# Nanobody mutations at a surface of HisIE

Target, the bacterial histidine biosynthesis bifunctional protein HisIE (possibly a single domain): MPTIVIDDRTKQVLMMAYVNEESFNLSLKTRQTWFWSRSRKELWHKGATSGNTQQIVSIDIDCDEDTLLMKVIPAGPACHTGHTSCFYRTILPVANEEE

Starting nanobody: QVQLQESGGGLVQAGGSLRLSCAASGRTSGTFGMGWFRQAPGKEREFVAAIYLSVDYTNYADSVKGRFTISRDNAKNTVYLQMNSLKPEDTAVYYCAARSFISSNRISTYWGQGTQVTVSS

A model of the two together, with the target as the first chain:
């Protein structure tokens, strides 16, 4: 299941990853985000090595029950590059509205 | 496929108590949460309480905290809602719900038929 992770305090979208039943149950038990790596076919505990864990405040499901939203308190940057959010590269910038 | 059967509704005076039961049957192995919703006439269905079966925690709507308690019987696939200090505004049809993984990547929600709770002043 695709899962959007947002910072509960700032409302910034931090990252997107995938969750299956096993990673979902680990997330509930630990109150930290766990994902399923589709490419590596393995569970993934976000921040287990780096310390940049994400404490879960709440989990919502969308209207079609096919996408999760996790509101978290991050311990550090969500992106392995050191950025707070994985969404830091712009394809279409906001237009400047001037005369 | 999960089937849910509610019981225990009825008429009670304000300040009284009722205990609702919800028995789950069918393929229950993927069920990770069960809970209660209610719907009063002319209103939208609202969340009441939930219990998460894979972990030891519960969640309540603010309007029922301290008065209602959700619990489960591990042996019977049954969830209970103990409703104390009932108020007329608690009058509604109460629906049991279950959320289950129907595959490792898909969740579905199952609903019971509902049980009427009427609280008279």
């Amino acid at each position: 299941m695709p899962t959007i992770v947002i910072d509960d305090r700032t409302k910034q979208v931090l990252m997107m990853a995938y969750v299956n039943e096993e990673s979902f149950n680990l997330s509930l038990k630990t109150r930290q985000t766990w994902f399923w790596s589709r490419s590596r076919k393995e569970l993934w505990h976000k921040g287990a090595t780096s310390g940049n864990t994400q404490q879960i405040v709440s989990i919502d499901i969308d209207c079609d029950e096919d996408t999760l939203l996790m509101k978290v308190i991050p311990a550090g940057p969500a992106c392995h590059t050191g950025h707070t959010s994985c969404f830091y590269r712009t394809i279409l910038p906001v237009a400047n509205e001037e005369e | 496929q999960v089937q849910l059967q509610e019981s225990g509704g009825g008429l009670v005076q304000a300040g009284g108590s009722l205990r609702l039961s919800c028995a789950a049957s069918g393929r229950t192995s993927g069920t990770f949460g069960m809970g209660w919703f209610r719907q009063a006439p002319g209103k939208e269905r609202e969340f009441v309480a939930a219990i998460y079966l894979s972990v030891d925690y519960t969640n309540y709507a603010d309007s029922v905290k301290g008065r209602f308690t959700i619990s489960r019987d591990n042996a019977k696939n049954t969830v209970y809602l103990q409703m104390n200090s009932l108020k007329p505004e608690d009058t509604a049809v109460y629906y049991c719900a279950a959320r289950s993984f129907i595959s490792s990547n898909r969740i579905s929600t199952y609903w019971g038929q509902g049980t009427q709770v009427t609280v008279s002043s």

The site comprised the target's helical residues E21, E22, F24, N25, L28 and K29, strand residues M1, W36, I61 and L68, and loop residues N20, R31, E65 and D66. Both chains were numbered sequentially, without an antibody scheme. All structures and binding effects reported here were computed, not measured.

In the starting model, binder F32 (CDR1) lay against target F24, and V55 (CDR2) against target L28 and K29. In CDR3, F101 covered target N20, E21 and F24, I107 met target M1 and I61, and R99 and T109 engaged target E65. Each mutant was built on, and compared with, the best design so far, termed the template.

## The helix around E21 and F24

A first look at G30→R with S104→R suggested that the pair helped predicted binding. In CDR1, G30 had only grazed target E21, whereas R30 formed a salt bridge with it. In CDR3, R104 kept the serine's backbone hydrogen bond to target E21, added a salt bridge to E22 and lay against N20 and W36. Both cations plausibly suited this acidic patch, although neither was tested alone. This mutant became the template.

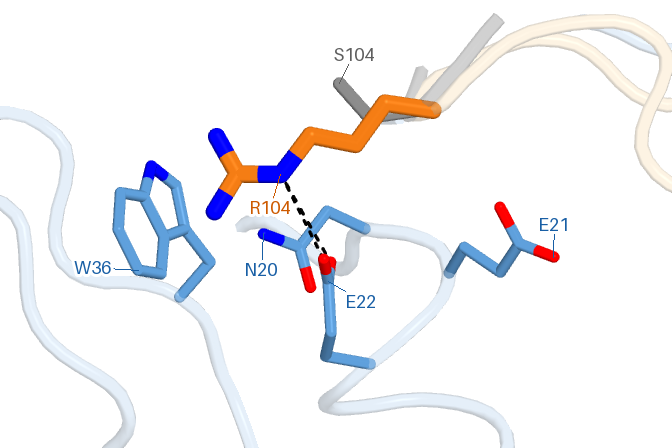
S104→R beside target N20, E21, E22 and W36, with the old side chain gray, the new one orange and target residues blue. These views use one predicted model apiece and draw its polar contacts as dashes; some don't hold up in repeat predictions, and the text doesn't count them.

With R30→S, F32→Y, Y57→R and F101→L introduced, predicted affinity fell sharply. No reliable complex was modelled. Serine could not reproduce the salt bridge to target E21, both phenylalanines at target F24 were altered, and an arginine replaced the tyrosine resting on the positively charged target R31. Any of these could have contributed.

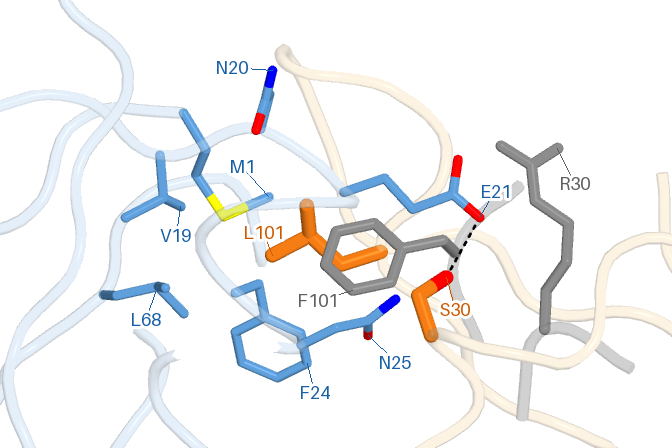
F101→L and R30→S near target N20, E21 and F24.

## CDR3 and the surface around M1

When I107→F was introduced, the computed verdict was impairment. The phenylalanine kept the isoleucine's contacts with target M1 and I61 and also reached L68. This wider hydrophobic contact did not explain the decline, and the template was retained.

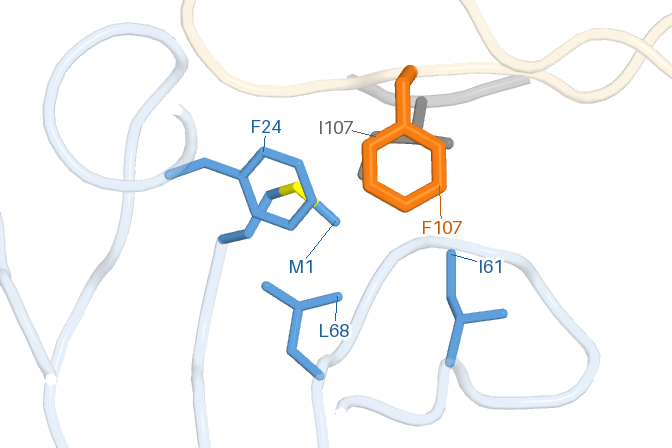
I107→F among target M1, F24, I61 and L68.

R104→L with R106→Q lowered predicted affinity relative to the template. L104 lost the arginine's contacts with target N20, E21, E22 and W36, and its backbone bonded to M1 instead. R106 had scarcely met target M1, while Q106 hydrogen-bonded to the backbone of D64 and E65. Binder N105 and I107 also gained hydrogen bonds to the target backbone. The loop appeared to have shifted, and its new bonds apparently did not repay the loss at the acidic patch.

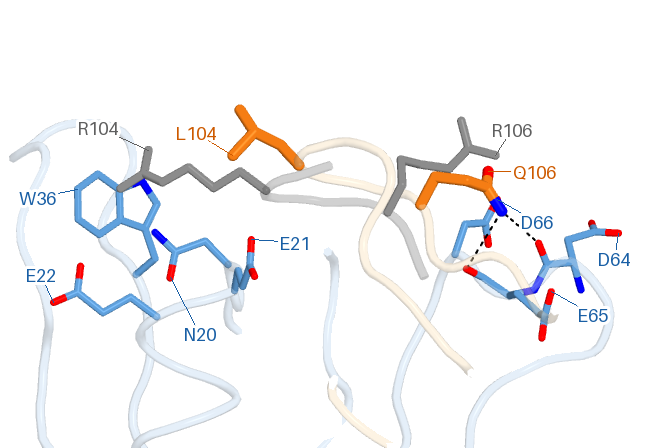
R104→L and R106→Q near target E21, E22, D64, E65 and D66.

## Contacts across the site

The combination F32→Y, S54→N, Y57→L and S108→V seemed to hurt predicted binding severely. The complex could not be placed with confidence. In the template, S54 and S108 only brushed target L28 and E65, respectively, so the changes to the rings lying on target F24 and R31 were the likelier causes.

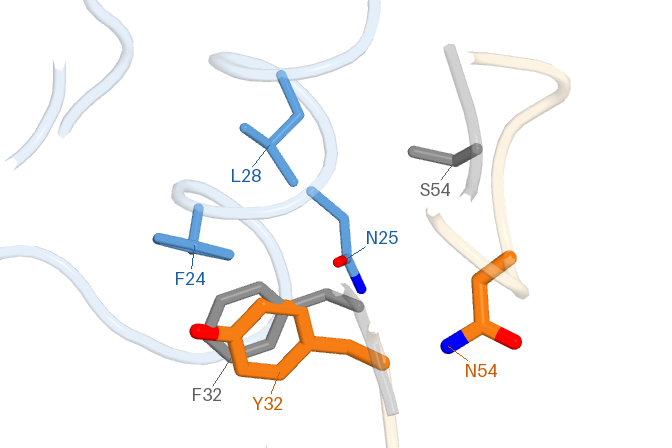
F32→Y and S54→N near target F24, N25 and L28.

With Y57→E, R104→Q, N105→V and I107→K in place, modelled affinity dropped steeply. Again no dependable pose emerged. The mutations removed the ring at target R31 and the charge paired with E22, altered the peripheral binder residue N105, and put a lysine where isoleucine had met target M1 and I61. Burying that charge would probably be costly, but its effect was not isolated.

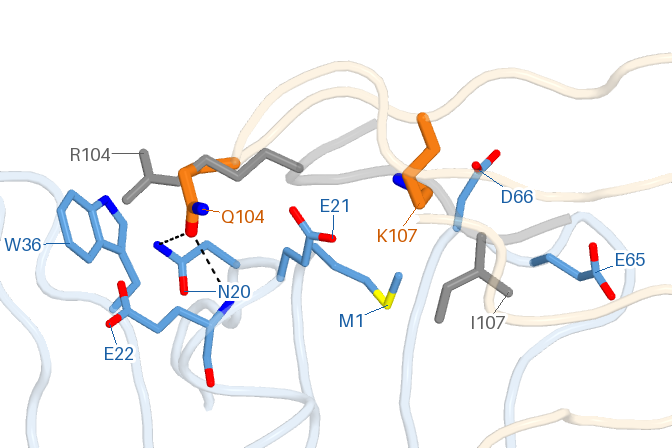
R104→Q and I107→K near target M1, E21, E22 and E65.

For N105→E, the predicted verdict was essentially no change. The asparagine had lightly touched target M1, V19 and N20, and the glutamate was similarly marginal at M1, N20 and W36. Binder R104 no longer lay against target N20 and W36, suggesting that those contacts were dispensable. The template was kept.

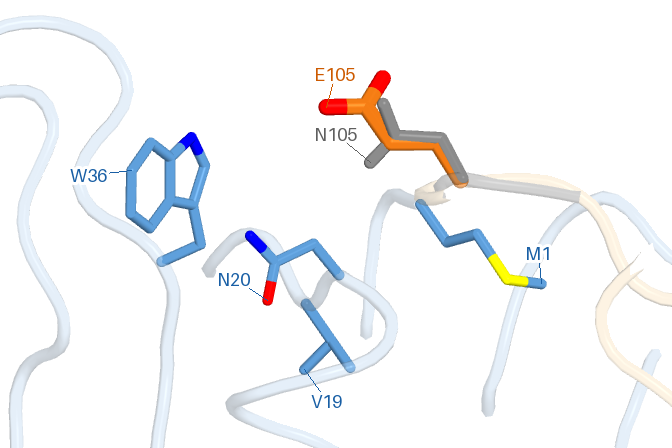
N105→E beside target M1, V19, N20 and W36.

F32→W with Y57→L left computed affinity lower than the template's. W32 still rested on target F24 and L57 on target R31, so the contacts alone gave no explanation. Tryptophan may have fitted less well, or leucine may have been a poorer partner for arginine than an aromatic ring.

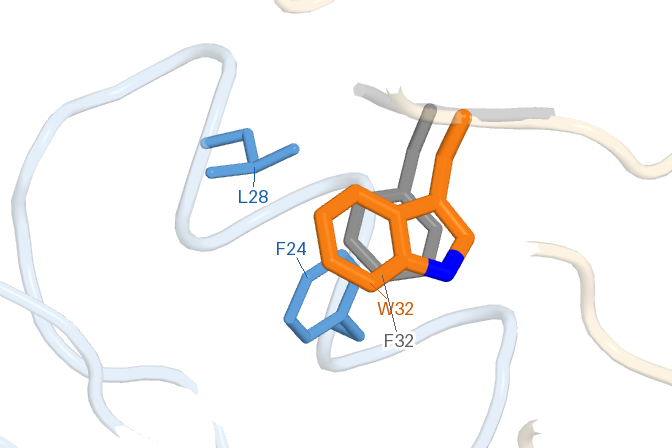
F32→W beside target F24 and L28.

F32→H with F101→M appeared very damaging to predicted binding. No trustworthy pose was obtained. Both binder phenylalanines had contacted target F24, and F101 also E21. A more polar ring and a flexible chain may have covered this hydrophobic spot poorly.

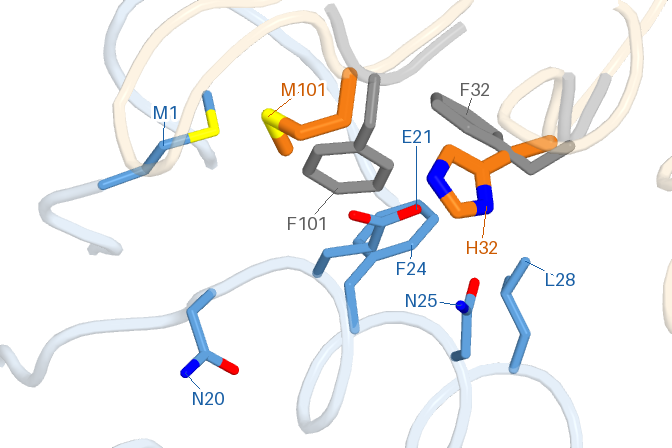
F101→M and F32→H near target E21 and F24, with the mutant laid onto the template's pose.

## CDR3 and its neighbours

With S103→K introduced, predicted affinity fell substantially. The serine had barely reached target E21, and the lysine made no stable contact. Binder F101 and N105 gained contact with target N20, but R104 lost it, along with its backbone bond to E21 and salt bridge to E22. Position 103 thus seemed to matter by holding its neighbour in place.

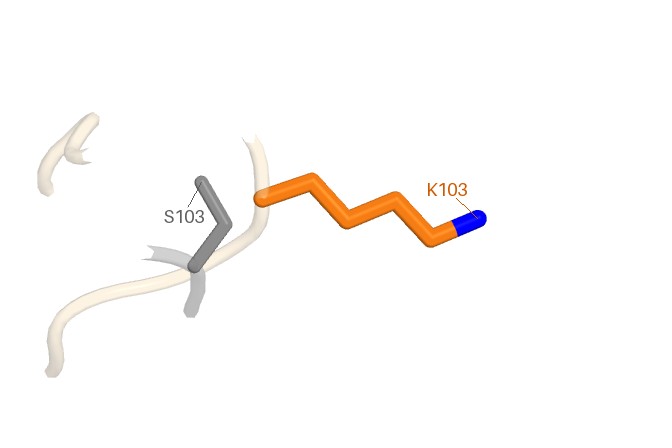
S103→K, with no target residue close enough to be drawn.

When F101→W, N105→E, I107→F and S108→K were combined, the computed verdict was improvement. W101 kept the contacts with target E21 and F24 and extended to M1 and N20, while F107 added L68 to M1 and I61. E105 and K108 remained marginal, near target M1/N20 and E65 respectively, and R104 lost contact with N20 and W36. Alone, I107→F had been unfavorable and N105→E neutral, so the gain probably came from the larger ring at 101, the lysine near an acidic loop, or the combination. All four were carried into the new template.

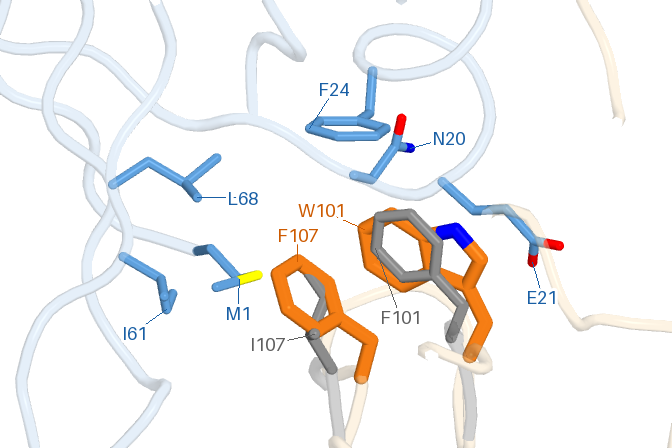
F101→W and I107→F among target M1, N20, E21, F24, I61 and L68.

V55→P with S103→G lowered predicted affinity greatly. Valine's packing against target L28 and K29 disappeared, as did serine's slight contact with E21, and neither replacement engaged the target steadily. A rigid proline in CDR2 and a flexible glycine in CDR3 could each have altered loop shape.

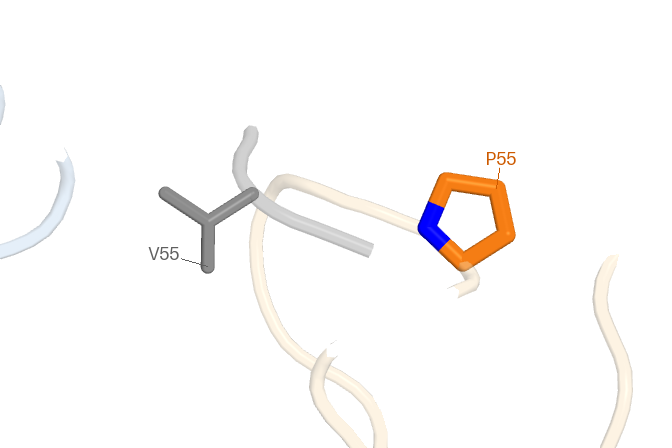
V55→P, with the template laid onto the mutant's pose and no target residue close enough to be drawn.

The set R99→Q, S103→D, R104→H and R106→V seemed to hurt modelled binding badly. H104 kept the backbone bond to target E21 and touched N20, but lacked the salt bridge to E22. V106 lost the arginine's contact with target D66, and binder W101 lost M1. Like the serine, D103 only skimmed target E21, while Q99 lacked even the arginine's faint contact with I61. Removing three cations and adding an anion probably suited this acidic surface poorly.

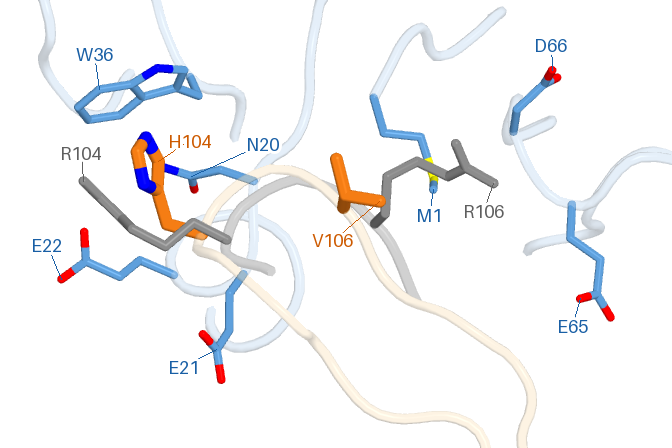
R104→H and R106→V near target N20, E21, E22, E65 and D66.

With W101→G and K108→T introduced, expected affinity fell steeply. No credible complex was predicted. Glycine removed the ring spanning target M1, N20, E21 and F24, probably a greater loss than the lysine's glancing contact with E65.

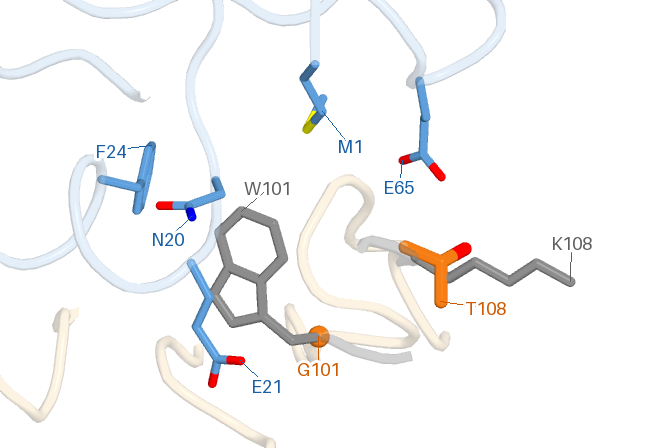
W101→G and K108→T near target M1, N20, E21, F24 and E65, with the mutant laid onto the template's pose.

## The hydrophobic patch and its rim

For R99→W, the predicted verdict was improvement. R99 had formed a salt bridge with target E65 in the starting design, but in the template it merely grazed I61. W99 made no steady target contact, yet binder F107 now also reached target F24. The benefit was therefore probably indirect, perhaps through support of CDR3. This mutant became the template.

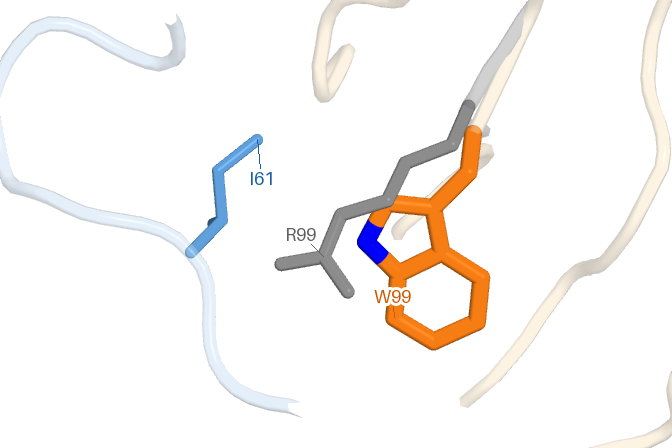
R99→W near target I61.

F107→Y lowered computed affinity drastically. The model no longer settled on a reliable pose. F107 had sat among target M1, F24, I61 and L68, and the added hydroxyl presumably lacked room or a polar partner there.

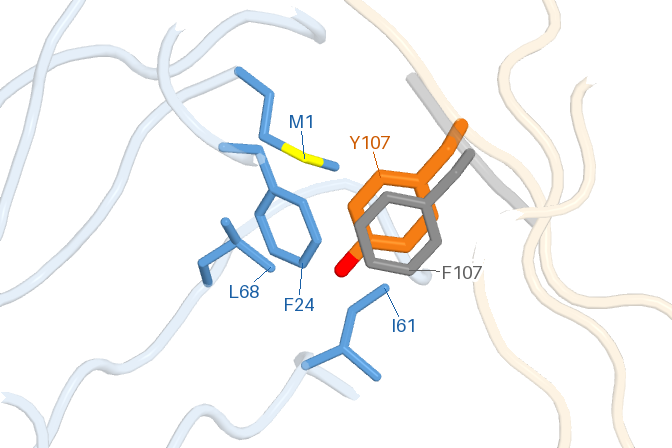
F107→Y among target M1, F24, I61 and L68.

V55→E with S103→R seemed to weaken predicted binding. E55 kept contact with target K29, without a salt bridge, and lost L28. R103 lacked the serine's light contact with target E21. Either the loss of nonpolar packing or the bulk at 103 could have been responsible, and the template stood.

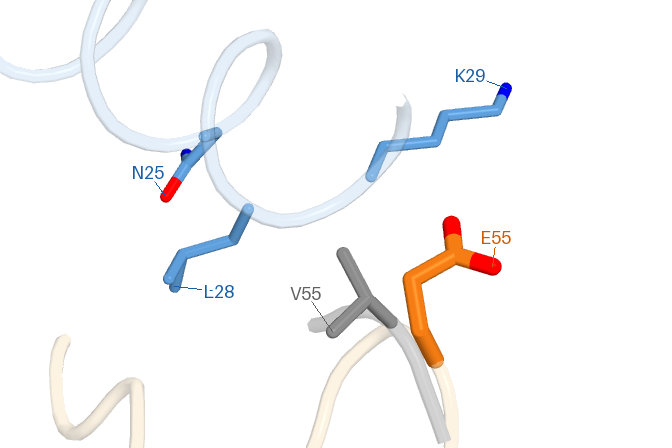
V55→E beside target N25, L28 and K29.

## The resulting interface

The best design carried G30→R, R99→W, F101→W, S104→R, N105→E, I107→F and S108→K. It was predicted to bind far better than the starting nanobody, with a confidently modelled interface.

Its sequence was: QVQLQESGGGLVQAGGSLRLSCAASGRTSRTFGMGWFRQAPGKEREFVAAIYLSVDYTNYADSVKGRFTISRDNAKNTVYLQMNSLKPEDTAVYYCAAWSWISRERFKTYWGQGTQVTVSS

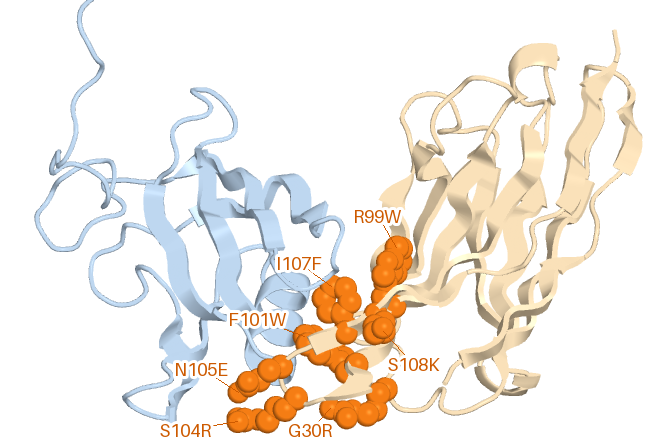
The final complex, with the target pale blue, the binder pale orange and side chains differing from the start as orange spheres.

The predictions favored a hydrophobic centre on the binder, with F32, W101 and F107 around target F24, and F107 also against M1, I61 and L68. Phenylalanine at 107 was accepted only together with other CDR3 mutations, and tryptophan at 99 appeared to support it. At the acidic rim, they favored arginines at binder 30 and 104 for target E21 and E22, with R106 against D66 and T109 hydrogen-bonded to E65. In CDR2, they favored keeping nonpolar V55 on target L28 and K29, and aromatic Y57, which hydrogen-bonded to target R31 in the final model.

The clearest changes to avoid were tyrosine at 107 and lysine at 103, each strongly disfavored on its own. Every mutant that replaced F32, V55, Y57, S103 or R104, or put a nonaromatic residue at 101, was also predicted to bind worse, although most of these carried several mutations.